The starting design is a 73-residue minibinder set against a DUF3889 domain-containing protein from Bacillaceae.

Target: MKLLRTVPFLLLIGIFYWTIGVQAQIPPYAKWGQVAMKETKERYPNADIIDYHHIGRDTGTSTSTEKFKLWLKEDTREFGLLITITFDKQTEEIIDITSGETTRQQYNRV

Starting design: MEVEIYFPGYPSTDEVRDAIIRVIRNASSSGSRVVFFERSDGDEVFAKVRYRRTGDRIIATVEEQYTSADLDQ

Here is the predicted structure of the unmutated complex.
Amino acid sequence: MKLLRTVPFLLLIGIFYWTIGVQAQIPPYAKWGQVAMKETKERYPNADIIDYHHIGRDTGTSTSTEKFKLWLKEDTREFGLLITITFDKQTEEIIDITSGETTRQQYNRV
Amino acid sequence: MEVEIYFPGYPSTDEVRDAIIRVIRNASSSGSRVVFFERSDGDEVFAKVRYRRTGDRIIATVEEQYTSADLDQ
């Protein structure tokens, strides 16, 4: 009888620790963000990266896409870069990486 | 010029500090910068920093930091 009364209290503490144990973590898109960073550095080795944002993930039947936008400064010009990474949902193999430059107005829409 | 960088909950290493200083010391106003570079140990570091410039002083805070090793775990 005494053991049953103490178990509920310990279970509540355990549940509380599980919720607190979820700290500020590496975002789930961070792996693909690193791919985007590598692509950006390869294409624009002399640009400063002013900003970096994850736009979102779109999930299809067999593939998913991760989309990022960066704001770059290269010498005297500033521009946005939209990067789309397409990968296999199950294997996470990269199928395609596309990128395109944007104006400020296009950057702000996404 | 004086640069002070805070790493709230993130590792502070000389290589990361030097990389951040290189991108913010020539900035003319407050804002953000991203560093992405390979450390001497071969690991790649991402860091997003927010900074404020007040005269000859820059105060920066790392808002996000991770490495390629962190992503492989």

The structures and outcomes described here all come from a computational model, so they are plausible predictions that no experiment has checked.

The binder lays its strands across a helix and a strand of the target. In its second strand, V34 makes a backbone hydrogen bond with target I49, S32 bonds to the backbone of target I50, and R33 rests against I50. Binder F36 covers target Q34, M37 and K38, while F46 meets target M37 and Y52. Salt bridges join binder E44 to target K38 and binder K48 to target D51. Near the binder's C-terminus, Y66, D70 and L71 lie over a patch formed by target I26, A30, K31 and Q34.

## Design 1: F46H

With F46H, in the binder's third strand, predicted affinity decreases. Histidine still touches target M37 and Y52, but the salt bridge from binder K48 to target D51 disappears. A smaller, more polar ring probably suits this greasy surface less well. The starting design remains the running best.

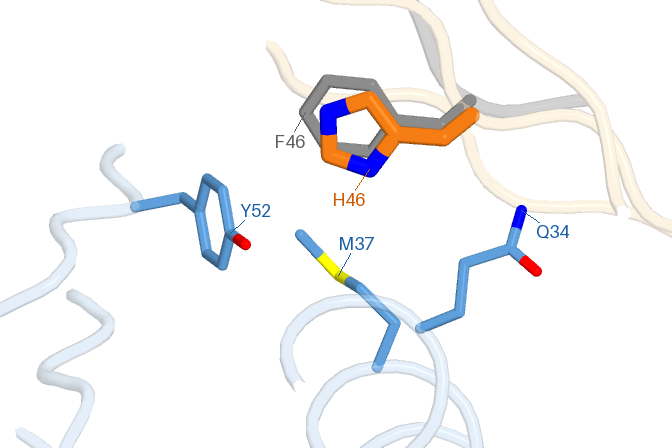
Close-up of F46H with target Q34, M37 and Y52, showing the old side chain in gray, the new one in orange and the target's residues in blue. Only one of the repeated predictions is pictured each time, with dashes for its possible hydrogen bonds; a bond that most other predictions lack is treated as absent in the text.

## Design 2: F36E

The replacement F36E is predicted to impair binding severely. Phenylalanine in the second strand lies across target Q34, M37 and K38, whereas with glutamate the model cannot place the binder reliably. A negative charge near lysine may look attractive, but it apparently cannot substitute for a broad nonpolar face.

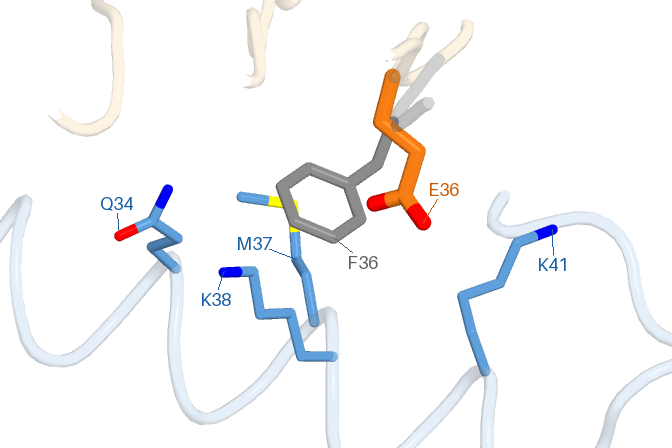
Position 36 in F36E, shown with target Q34, M37, K38 and K41.

## Design 3: D70F

D70F, in the C-terminal loop, is inferior to the running best by the score. Aspartate and phenylalanine both rest against target I26, and the larger ring finds no new partner. The contacts do not explain the decline, though they show that offering a hydrophobic group to a hydrophobic neighbour need not pay.

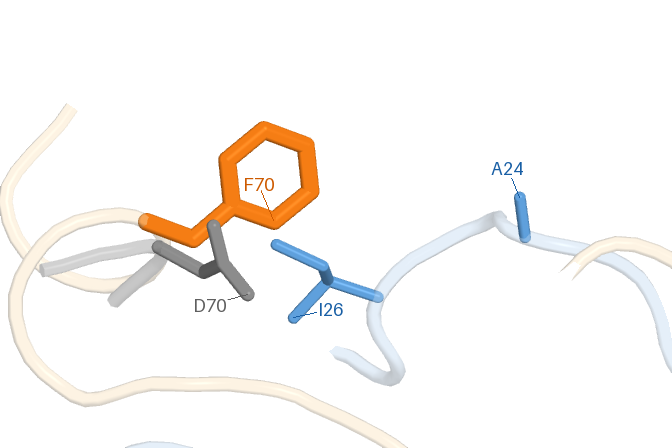
The D70F replacement beside target A24 and I26.

## Design 4: E44Q

Predicted binding is weaker with E44Q. Glutamate in the third strand forms a salt bridge with target K38, while glutamine only grazes target Q34. Because the two side chains are nearly the same shape, the missing charge is the likely cause.

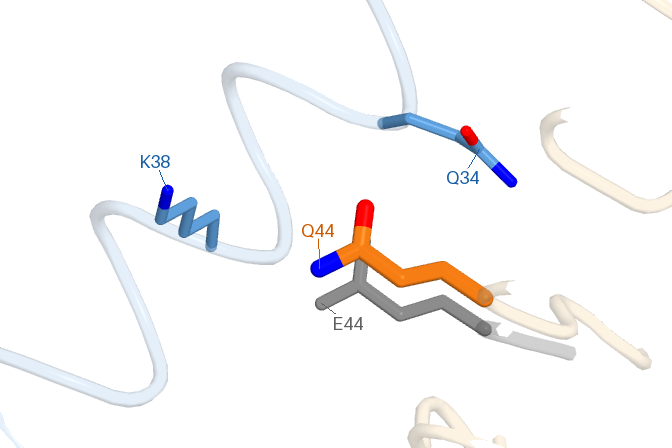
E44Q, drawn with target Q34 and K38.

## Design 5: R33D

Reversing a charge with R33D lowers predicted affinity. Arginine lies along target I50, but the short aspartate scarcely reaches I49 or I50. Binder S32 and V34 lose their hydrogen bonds to the target's backbone, and V34 leaves target M37.

New contacts form from binder V34, F36 and E64 to target D51, K41 and Y29, respectively, without making up the difference. Aspartate is a poor strand former and may be repelled by target D48 and D51, either of which could loosen the strand pairing.

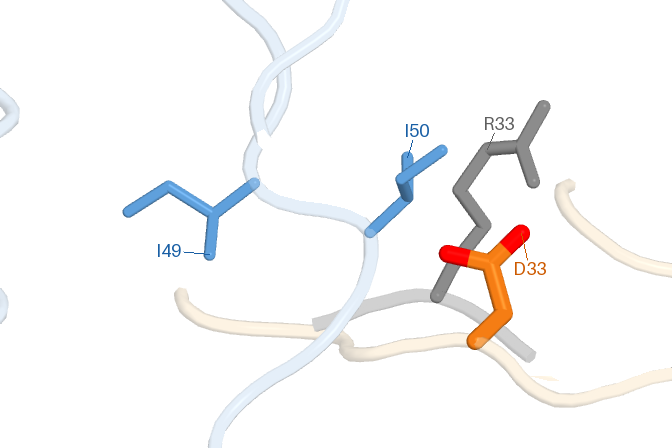
A view of R33D next to target I49 and I50.

## Design 6: S68L

S68L makes predicted binding much weaker. Serine in this loop only brushes target Q34, and leucine presses against it. More contact is not necessarily better contact: a bulky nonpolar group may crowd the glutamine's amide while offering it no hydrogen bond.

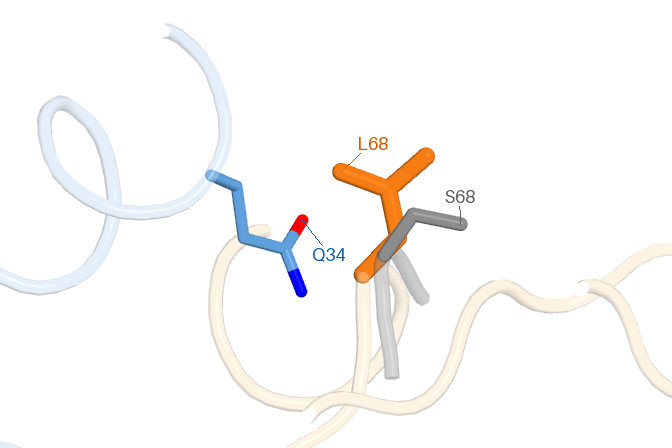
S68L with target Q34.

## Design 7: F46L

For F46L, predicted affinity decreases sharply. Leucine keeps target M37 but exchanges Y52 for Q34. Elsewhere, binder V34 picks up target D51 and Y52, and binder F36 reaches target K41. These gains do not compensate, which suggests that a branched aliphatic group fills this space less well than a flat ring. The running best is still the starting design.

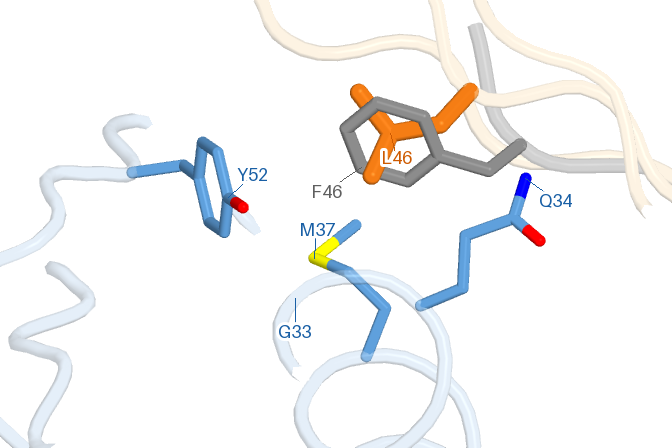
F46L among target G33, Q34, M37 and Y52.

## Design 8: Y66R

Y66R, in the fourth strand, is predicted to improve binding. Tyrosine lies against target I26 and A30. Arginine gives up I26, keeps A30, leans on Q34 and forms hydrogen bonds with target Q34 and Y52, while binder F36 loses its contact with Q34.

Arginine's long stem can cover a small nonpolar patch while its tip donates hydrogen bonds. Here it links the target's helix and strand, a plausible source of the gain. This design becomes the running best.

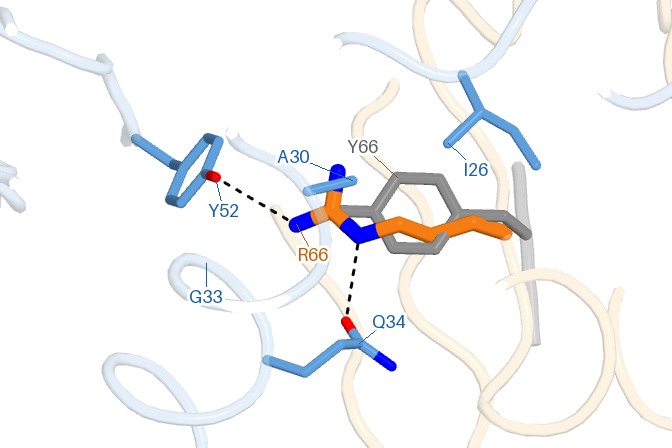
The Y66R replacement with target I26, A30, G33, Q34 and Y52.

## Design 9: L71V

Adding L71V increases predicted affinity. In the C-terminal loop, valine touches the same target residues as leucine: A30, K31 and Q34. The visible change is nearby, where binder S68 gains a hydrogen bond to target Q34. Perhaps the shorter side chain lets the loop settle against the helix. The running best now carries Y66R/L71V.

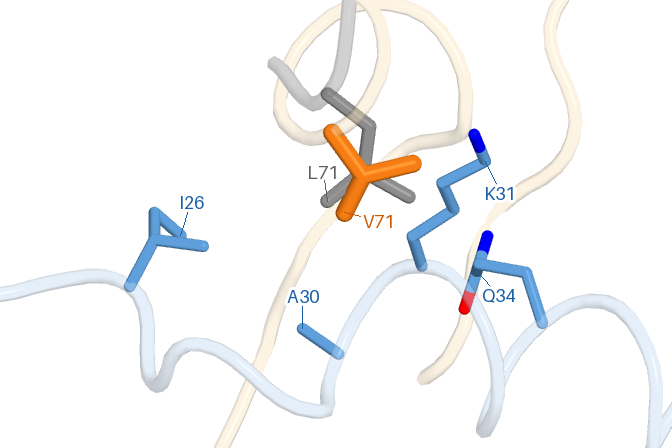
L71V, shown alongside target I26, A30, K31 and Q34.

## Design 10: F46L

On this background, F46L is far inferior by the score. This time leucine keeps both target M37 and Y52, but binder R66 loses its contacts with target A30 and Q34, including the hydrogen bond to Q34. Leucine thus fares poorly whether or not it reaches Y52. Phenylalanine's shape may matter both for its own fit and for seating its neighbours.

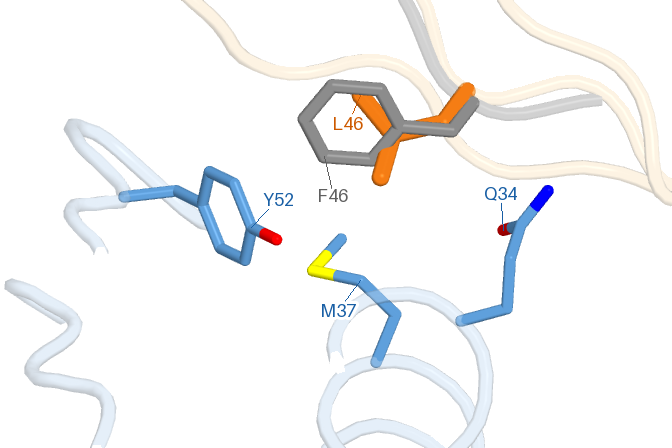
Binder position 46 in F46L, with target Q34, M37 and Y52.

## Design 11: R66Y

Restoring tyrosine with R66Y greatly weakens predicted binding. The ring touches target I26, A30 and Q34, and its hydroxyl can account for a new hydrogen bond to the backbone of A30, but arginine's bonds to Q34 and Y52 are gone. Binder S68 also loses its bond to target Q34, and binder F36 and E44 lose close contact with target K41 and K38, respectively. The preference for arginine therefore holds with either leucine or valine at binder position 71.

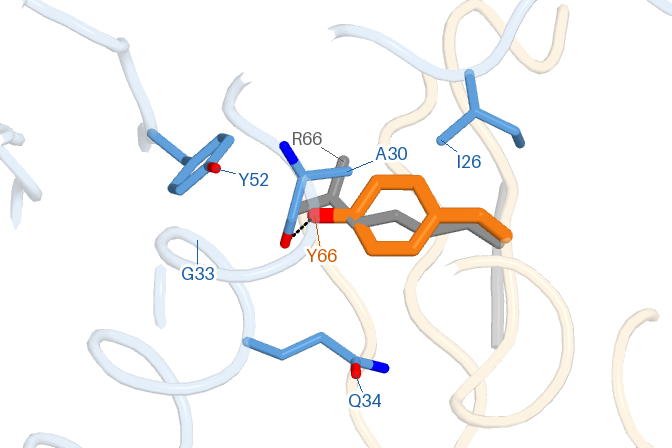
R66Y in the vicinity of target I26, A30, G33, Q34 and Y52.

## Design 12: S68F

With S68F, predicted affinity falls steeply. The serine it replaces is hydrogen-bonded to target Q34, and the phenylalanine variant yields no dependable bound structure. Together with S68L, this suggests that the loop position has little tolerance for large hydrophobic side chains.

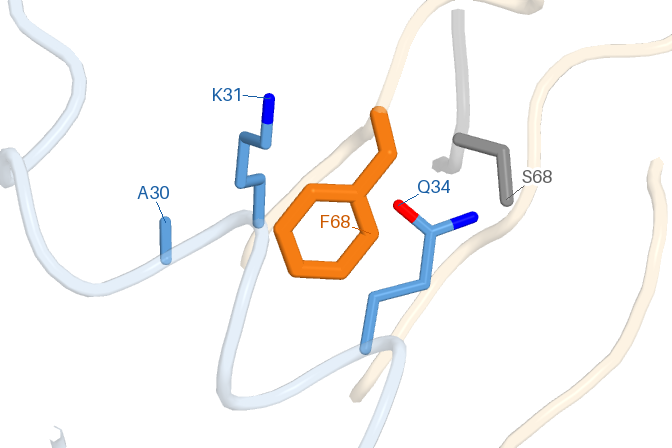
S68F, drawn with target A30, K31 and Q34.

## Design 13: T67S

T67S, in the fourth strand, is predicted to impair binding substantially. Threonine and serine each make only glancing contact with target Q34. Binder E44 gains a backbone hydrogen bond to Q34, while binder K48 loses its bond to the backbone of target Y52.

The local contacts do not account for so large an effect. One possibility is that threonine, whose branched side chain favors strands, steadies the segment between binder R66 and S68.

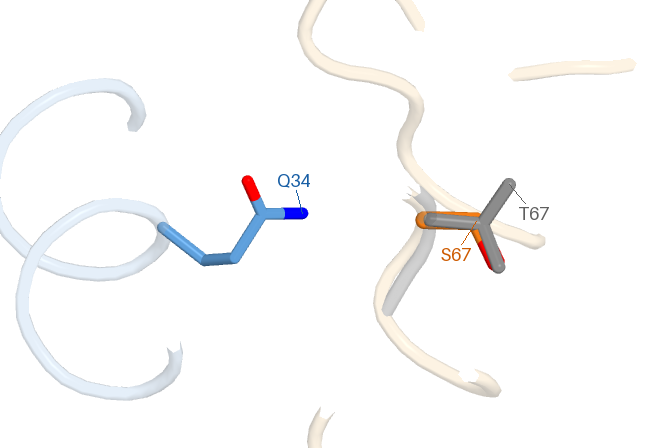
The T67S replacement near target Q34.

## Design 14: R66L

The R66L design scores as markedly inferior to the running best. Leucine rests on target I26 and A30, much as the original tyrosine does, but cannot make arginine's hydrogen bonds to Q34 and Y52. The bond from binder S68 to target Q34 goes too. Both alternatives to arginine reach I26 and both fare worse, so the polar links appear more valuable than that hydrophobic contact.

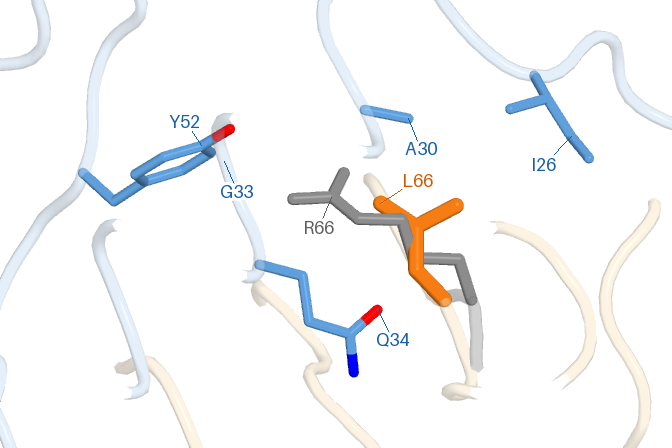
R66L with target I26, A30, G33, Q34 and Y52 around it.

## Design 15: I5V

Predicted binding is stronger with I5V. This position, in the first strand, makes no lasting contact with the target as either isoleucine or valine. Yet binder R33 now lies against target D48, forms a salt bridge with it and hydrogen-bonds to the backbone of target I49. The effect is presumably indirect, perhaps a small adjustment in how the binder's strands sit. I5V joins Y66R/L71V in the running best.

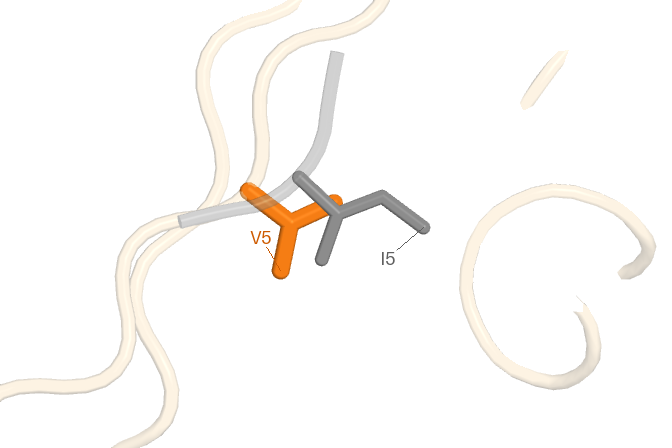
Close-up of I5V, with no target residue near enough to be drawn.

## Design 16: F36Y

F36Y brings a large decrease in predicted affinity. Phenylalanine spans target M37, K38 and K41, whereas tyrosine keeps only M37 and K38, and binder S68 loses its hydrogen bond to target Q34. The added hydroxyl may displace the ring or be awkward to bury. As with glutamate, a polar group seems to fit poorly here, and the replacement is not kept.

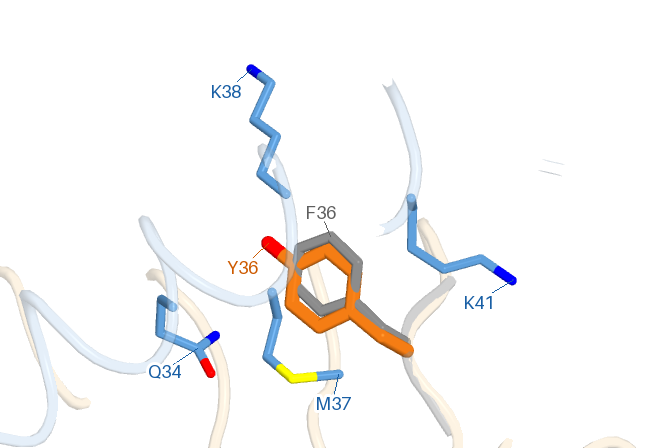
F36Y, shown with target Q34, M37, K38 and K41.

## The final design

The best design overall carries I5V/Y66R/L71V. It is far superior to the starting design by the score, and its interface is modelled with confidence.

Final design: MEVEVYFPGYPSTDEVRDAIIRVIRNASSSGSRVVFFERSDGDEVFAKVRYRRTGDRIIATVEEQRTSADVDQ

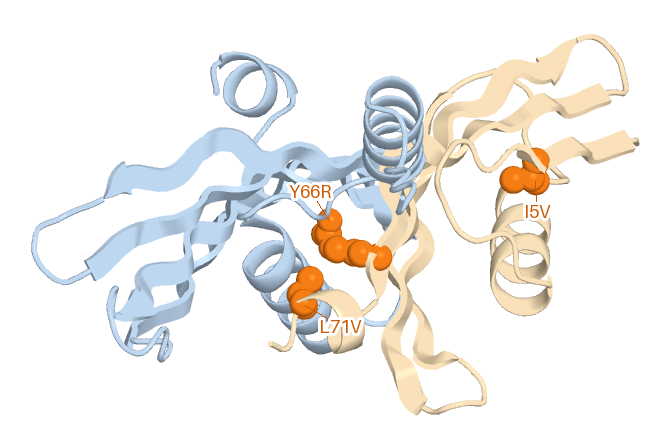
The whole final complex, with the target in pale blue, the binder in pale orange and the side chains that differ from the start as orange spheres.

## What this target wants from a binder

The predictions favor a nonpolar centre, with phenylalanines at binder positions 36 and 46 flanking target M37. F36 also covers target K38 and K41, and F46 meets target Y52. Glutamate or tyrosine at 36, and histidine or leucine at 46, all weaken predicted binding.

Along the target's strand, the model favors keeping binder residues 32 to 34 hydrogen-bonded to the backbone of I49 and I50. Complementary charges surround the centre: binder R33 pairs with target D48, binder K48 with target D51, and binder E44 with target K38. Reversing the charge at 33 or removing it at 44 is disfavored.

Around target Q34, the predictions favor hydrogen-bonding partners: a long arginine at binder position 66 that also reaches target Y52, and a small serine at 68. Threonine is preferred to serine at 67, and valine to leucine at 71, over target A30 and K31. Bulky hydrophobic replacements at 66, 68 and 70 are best avoided. Away from the interface, valine is favored over isoleucine at binder position 5, probably through its influence on residues that do touch the target.